# Designing a minibinder for an ArnR1-like winged helix domain

A methionine lies midway along the first helix of the target, with a phenylalanine on either side of it along the helix. The target is an ArnR1-like winged helix-turn-helix domain-containing protein from Thermoplasmata, and the binder is an 83-residue helical minibinder. All structures here are modelled, and every verdict on binding is a prediction drawn from those models, not a measurement.

Target sequence: MNFIIKLLIMEEGFVLSNKFRKVVFNELITSDANARDISKKHHIPLSAVERAIKDLEGAGLIKEDKDRYTLTKEGEKLAEKLKRQMI

Starting binder: SDKELEEILELIKNVKSLDDLKKAIKKVVKYVKKNPGPAGEKALEESADEFFKFFDENADKYDEEDLSAVYSFVFFELKRFAQ

The binder's third and fourth helices lie against the target's first helix, from F3 through M10 and F14, and reach across to target G58 and A59. Each round mutates the best binder so far, called the reference, and is compared with it.

## The ends of the target's first helix

What happens with L44E/L78R? Both binder leucines rest against target F3. The variant ranks far worse, and the model cannot place it reliably. Charged groups are probably poor partners for this aromatic ring, though the two mutations cannot be judged separately.

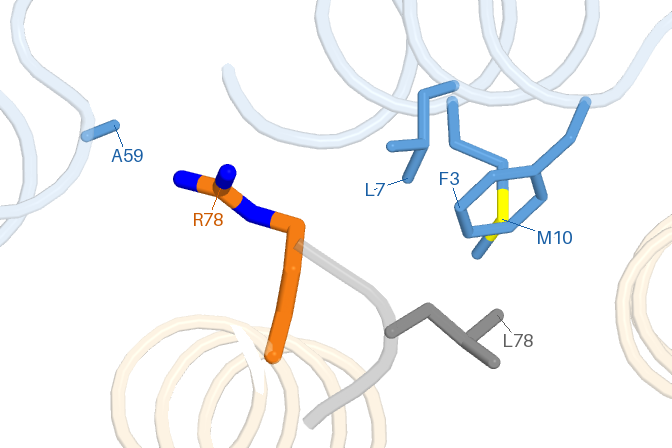
L78R near target F3, L7, M10 and A59, with the variant laid onto the earlier pose, the old side chain gray, the new one orange and target residues blue. Only one of the repeated predictions is pictured each time, with dashes for its possible hydrogen bonds; the text counts only contacts that most of the models share.

How does S68F/Y71F fare? Binder S68 hydrogen-bonds to target N18 and R21, while Y71 lies over target M10, G13 and F14 and hydrogen-bonds to the M10 backbone. Predicted binding is greatly reduced, and no dependable pose emerges. Each mutation removes a hydroxyl, so lost hydrogen bonds may be responsible, as may the added bulk at 68.

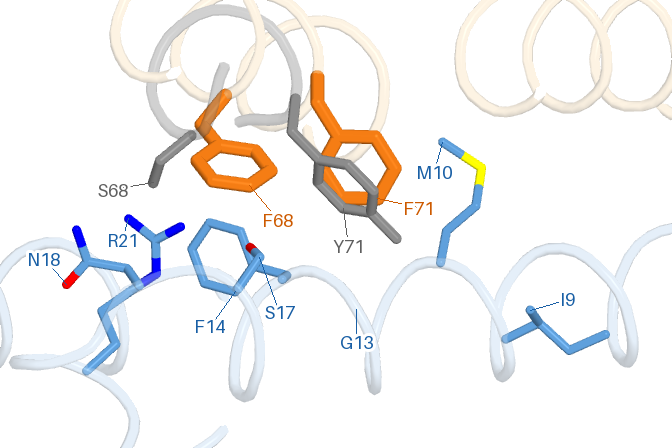
Y71F and S68F among target I9, M10, G13, F14, S17, N18 and R21.

## The helix face and its neighbouring rim

What does A48I do? The alanine, on the binder's third helix, touches only target F3. The mutation is predicted to be strongly beneficial, and the variant becomes the reference. Isoleucine reaches target F3, K6 and M10. Binder F52 and V74 also meet M10, and E45 gains a hydrogen bond to the F3 backbone. The larger side chain seems to fill a gap and settle the surrounding helices.

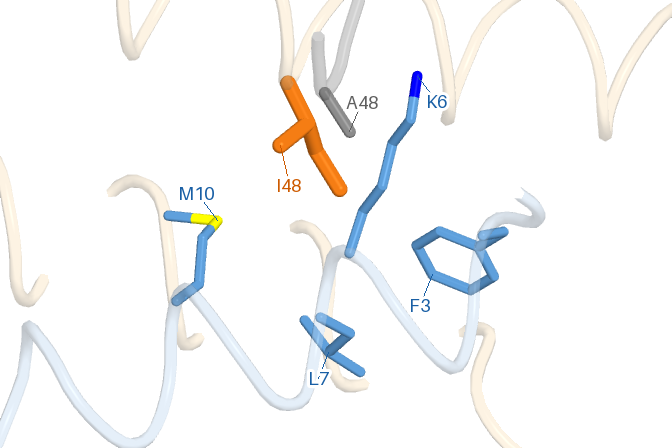
A48I beside target F3, K6, L7 and M10.

What follows from K79N? In the new reference, binder K79 lies along target L7 and A59 and forms a salt bridge with target E74. The variant ranks worse and is dropped. Asparagine keeps only L7, presumably lacking both the reach and the charge to pair with E74.

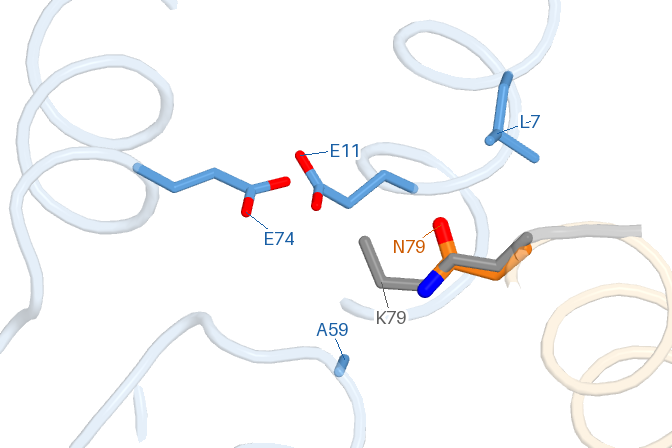
K79N with target L7, E11, A59 and E74.

And Y71R/F76Y? Binder Y71 covers target M10, G13 and F14, and F76 sits against target F14, G58 and A59. This pair underperforms badly in silico. Arginine only grazes target G13 and S17, without the hydrogen bond to M10, whereas Y76 keeps the old contacts and adds a hydrogen bond to the target's D55 backbone. Losing the ring at 71 is the likelier cause, although neither mutation is tested alone.

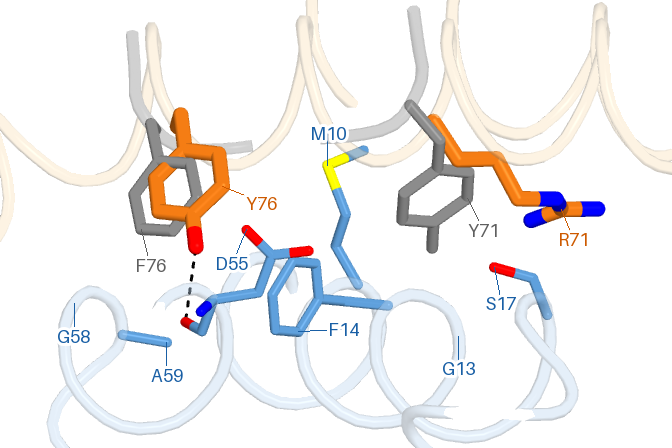
F76Y and Y71R with target M10, G13, F14, S17, D55, G58 and A59.

## Around target F14 and F3

Where does F55Y/S72A lead? Binder F55 has no consistent contact with the target, and S72 touches target F14. Predicted affinity is higher, so both mutations join A48I in the reference. Y55 brushes target S17, A72 stays against F14, and binder F76 now also meets target D55. A small nonpolar residue may suit the F14 ring, but the gain could come from either mutation.

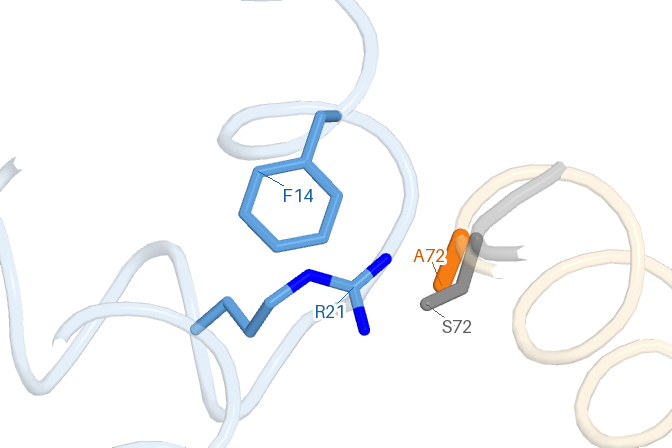
S72A next to target F14 and R21.

What is the effect of F81E? This phenylalanine, near the binder's C-terminus, leans on target F3. The mutation is predicted to be deleterious and is not kept. Glutamate makes no lasting contact, and binder I48 and E45 lose their contact and hydrogen bond, respectively, with F3. E45 gains a salt bridge with target K6, but that apparently cannot replace the nonpolar cover around F3.

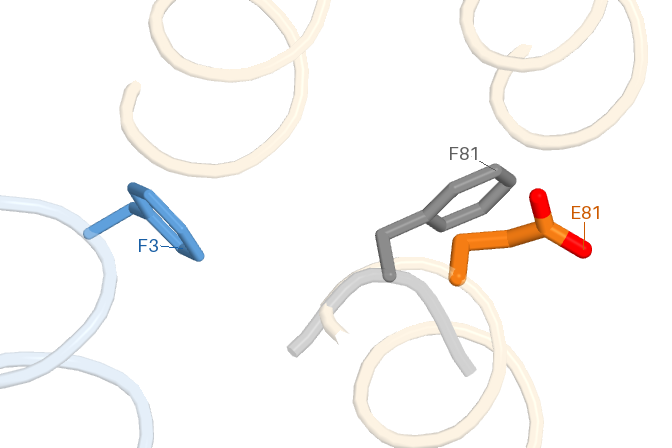
F81E and target F3.

What about F75I? Binder F75 occupies the middle of the interface, against target L7, M10, E11 and F14. Predicted binding is essentially unchanged, and the reference stands. Isoleucine trades L7 for target A59 and keeps the others. Elsewhere, binder E65 gains a salt bridge with target R51, while S68 loses its hydrogen bond to target N18. An aromatic ring appears to be optional at 75.

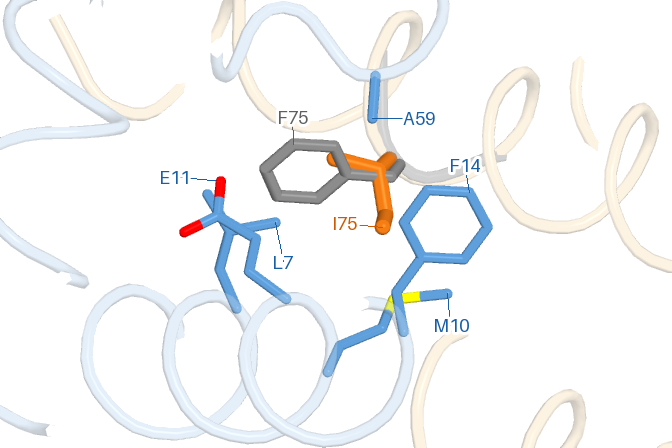
F75I with target L7, M10, E11, F14 and A59, the old binder laid onto the new pose.

How does F76Q compare? Binder F76 now spans target F14, D55, G58 and A59. The variant ranks worse and is set aside. Glutamine only skims F14, D55 and A59, suggesting that a flexible polar chain covers this patch less well than a flat ring.

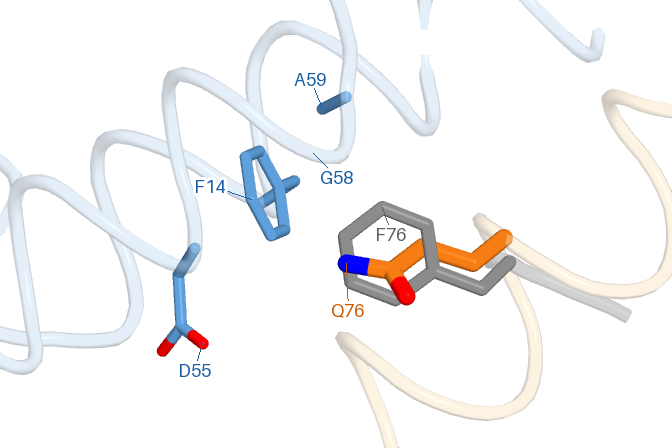
F76Q facing target F14, D55, G58 and A59.

## The centre of the interface

What does F75Q bring? The phenylalanine it replaces touches target L7, M10, E11 and F14. Predicted affinity is much lower. Glutamine stays against M10 and E11, even hydrogen-bonding to E11, but loses L7 and F14, and binder F76 slips off target D55 and G58. The hydrogen bond probably does not repay the lost hydrophobic contact.

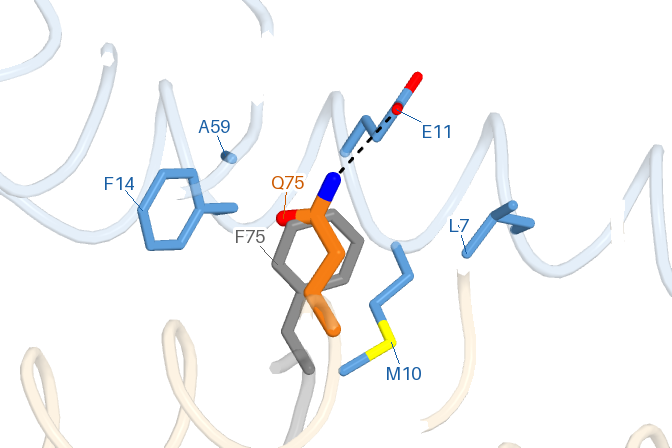
F75Q among target L7, M10, E11, F14 and A59.

What changes with I48V? Binder I48 contacts target F3, K6 and M10. The mutation is predicted to be neutral, so isoleucine stays. Valine reaches the same residues, and binder L78 takes over from F81 against F3. A branched nonpolar side chain one carbon smaller seems sufficient.

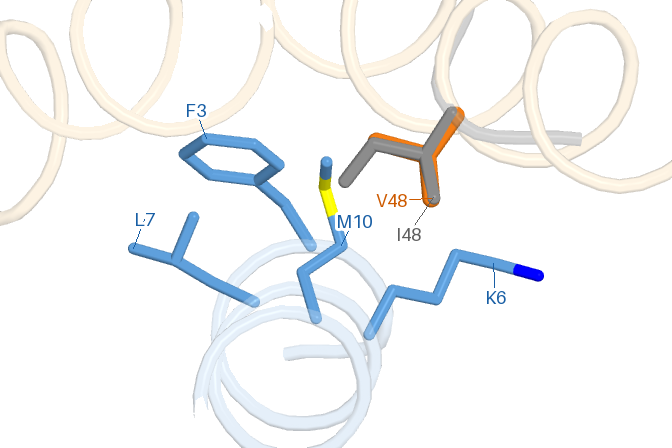
I48V beside target F3, K6, L7 and M10.

And F75E? Again the ring against target L7, M10, E11 and F14 is replaced. The variant ranks far worse, with no trustworthy placement on the target. A likely reason is that it buries a negative charge among nonpolar residues and next to the acidic E11.

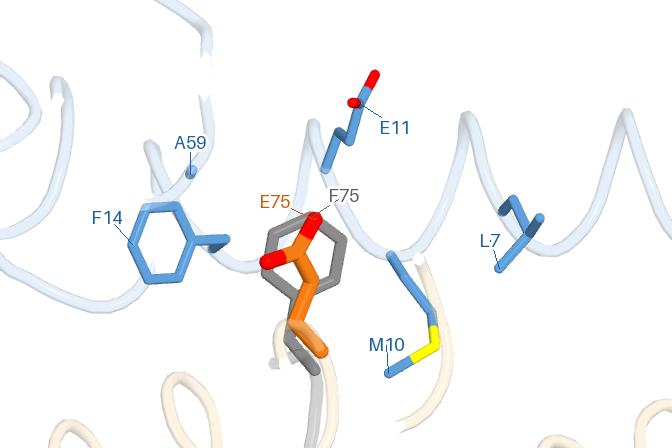
F75E with target L7, M10, E11, F14 and A59.

How does I48E turn out? The isoleucine sits against target F3, K6 and M10. The mutation is predicted to be strongly deleterious. The binder shifts, leaving glutamate in faint contact with target I9 and G13, and binder L44 and E45 let go of the target's N-terminal end. Despite the nearby positive charge of K6, this spot appears to call for nonpolar packing.

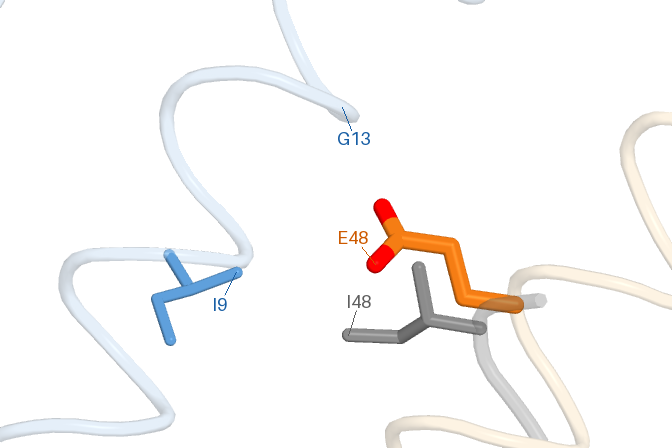
I48E near target I9 and G13, the old binder laid onto the new pose.

## Along the binder's fourth helix

What comes of E65K/A72V? Binder E65 has no regular partner on the target, and A72 touches target F14. Predicted binding is sharply reduced. K65 finds no partner either, while V72 contacts F14 and target D55, and binder F76 loses F14. Valine may crowd its neighbour off the ring, though the charge reversal at 65 could also contribute.

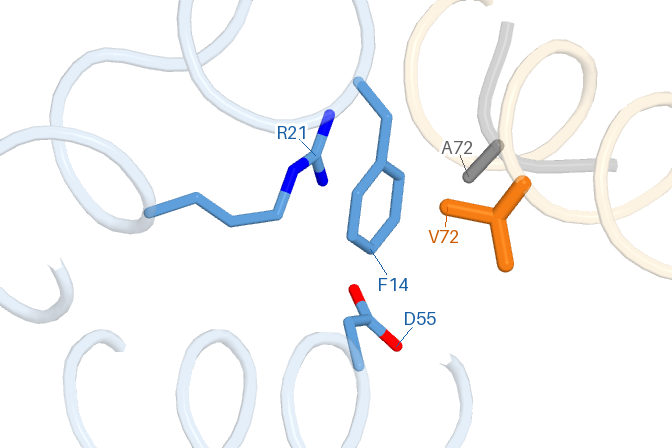
A72V with target F14, R21 and D55.

What does Y62F/F76L do? Binder Y62, in a loop, makes no steady contact, while F76 covers target F14, D55, G58 and A59. The variant underperforms in silico. F62 stays out of the interface, and leucine retains only A59. Together with F76Q, this suggests that 76 needs the breadth of a ring, although an effect of Y62F is not excluded.

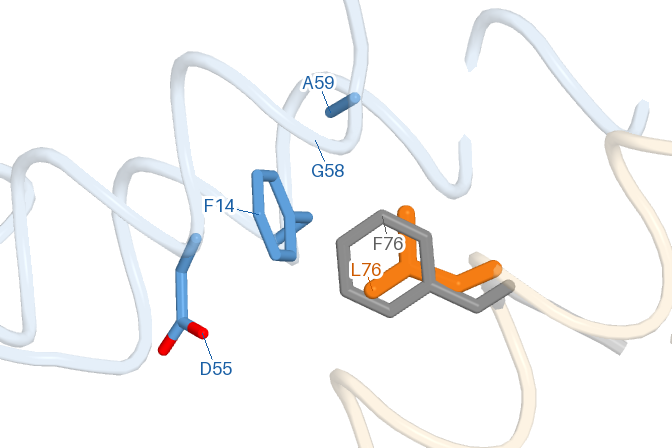
F76L facing target F14, D55, G58 and A59.

How does L44G/F75L rank? Binder L44 rests on target F3, and F75 on target L7, M10, E11 and F14. It ranks far worse. Glycine hardly reaches F3, leucine loses L7, and binder E45 and S68 lose hydrogen bonds to target F3 and N18. Since F75I also gives up L7 and is tolerated, suspicion falls on glycine, which uncovers F3 and tends to weaken helices. Leucine may still share the blame.

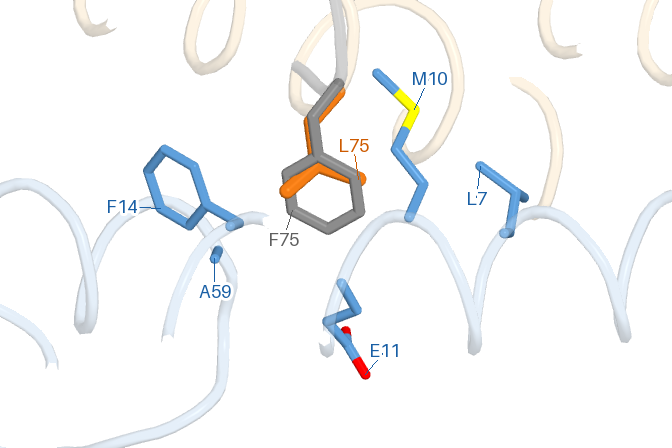
F75L among target L7, M10, E11, F14 and A59.

## The margins and the F3 to M10 surface

What is the result of K79E? Binder K79 touches target L7 and A59, hydrogen-bonds to the A59 backbone and pairs with target E74. Predicted affinity is lower. Like asparagine, glutamate keeps only L7. That both rank worse points to the lost lysine interactions more than to charge repulsion alone.

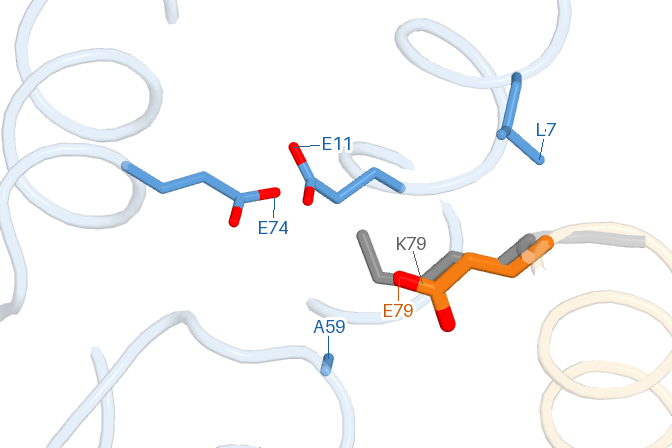
K79E with target L7, E11, A59 and E74.

And E65S? This glutamate on the binder's fourth helix has no persistent target contact. The variant ranks about level with the reference and is not adopted. Serine makes no persistent contact either, which fits a position outside the interface.

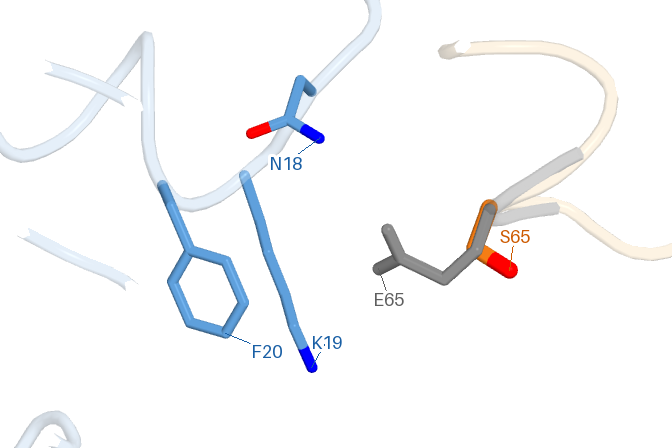
E65S near target N18, K19 and F20.

What happens with V15P/I48A? Binder V15 lies in a loop with no stable target contact, and I48 meets target F3, K6 and M10. The pair is predicted to be deleterious. P15 stays clear of the target, alanine touches only K6, and binder F51 and F81 lose target M10 and F3, respectively. This agrees with the earlier gain from A48I, though proline may have a cost of its own.

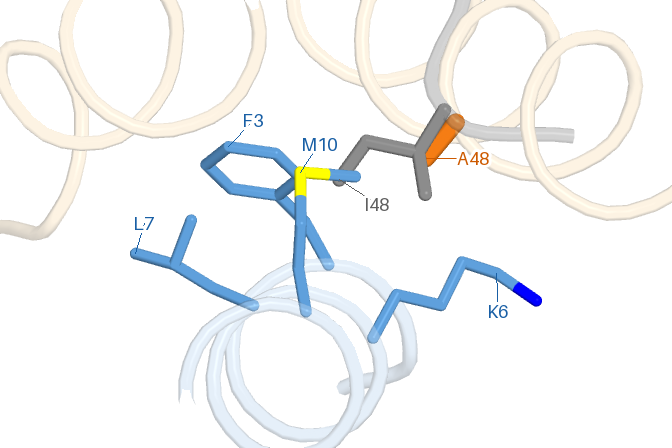
I48A beside target F3, K6, L7 and M10.

## What the target wants from a binder

The best design carries A48I/F55Y/S72A. It far outperforms the starting binder in silico, and its interface is predicted with confidence.

Final binder: SDKELEEILELIKNVKSLDDLKKAIKKVVKYVKKNPGPAGEKALEESIDEFFKFYDENADKYDEEDLSAVYAFVFFELKRFAQ

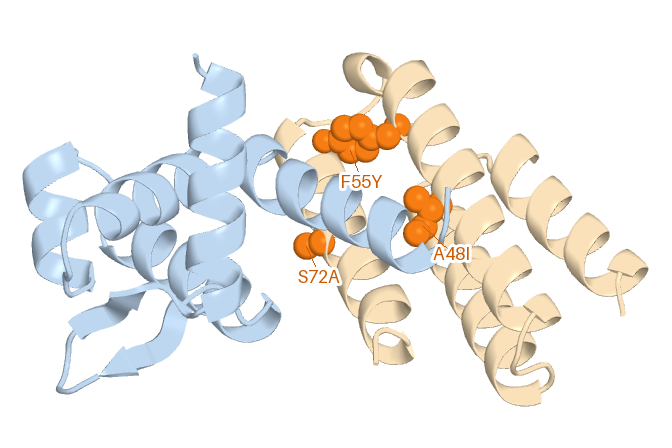
The whole final complex, with the target pale blue, the binder pale orange and the side chains that differ from the start as orange spheres.

The predictions favor continuous nonpolar cover over target F3, L7, M10 and F14. Binder position 48 does best with isoleucine or valine, and 75 with phenylalanine or isoleucine. An aromatic ring is favored at 76, across target F14, G58 and A59, and F81 and probably L44 help enclose target F3.

Around this core, the models favor lysine at binder position 79, paired with target E74. On the evidence of paired mutations only, they also favor keeping the hydrogen-bonding S68 and Y71, and a small residue at 72 together with Y55. Position 65 accepts serine as readily as glutamate.

The changes to avoid are glutamate at 48, 75 or 81, glutamine at 75 or 76, and asparagine or glutamate at 79. Against this target, a new hydrogen bond or salt bridge is generally not predicted to make up for lost hydrophobic packing.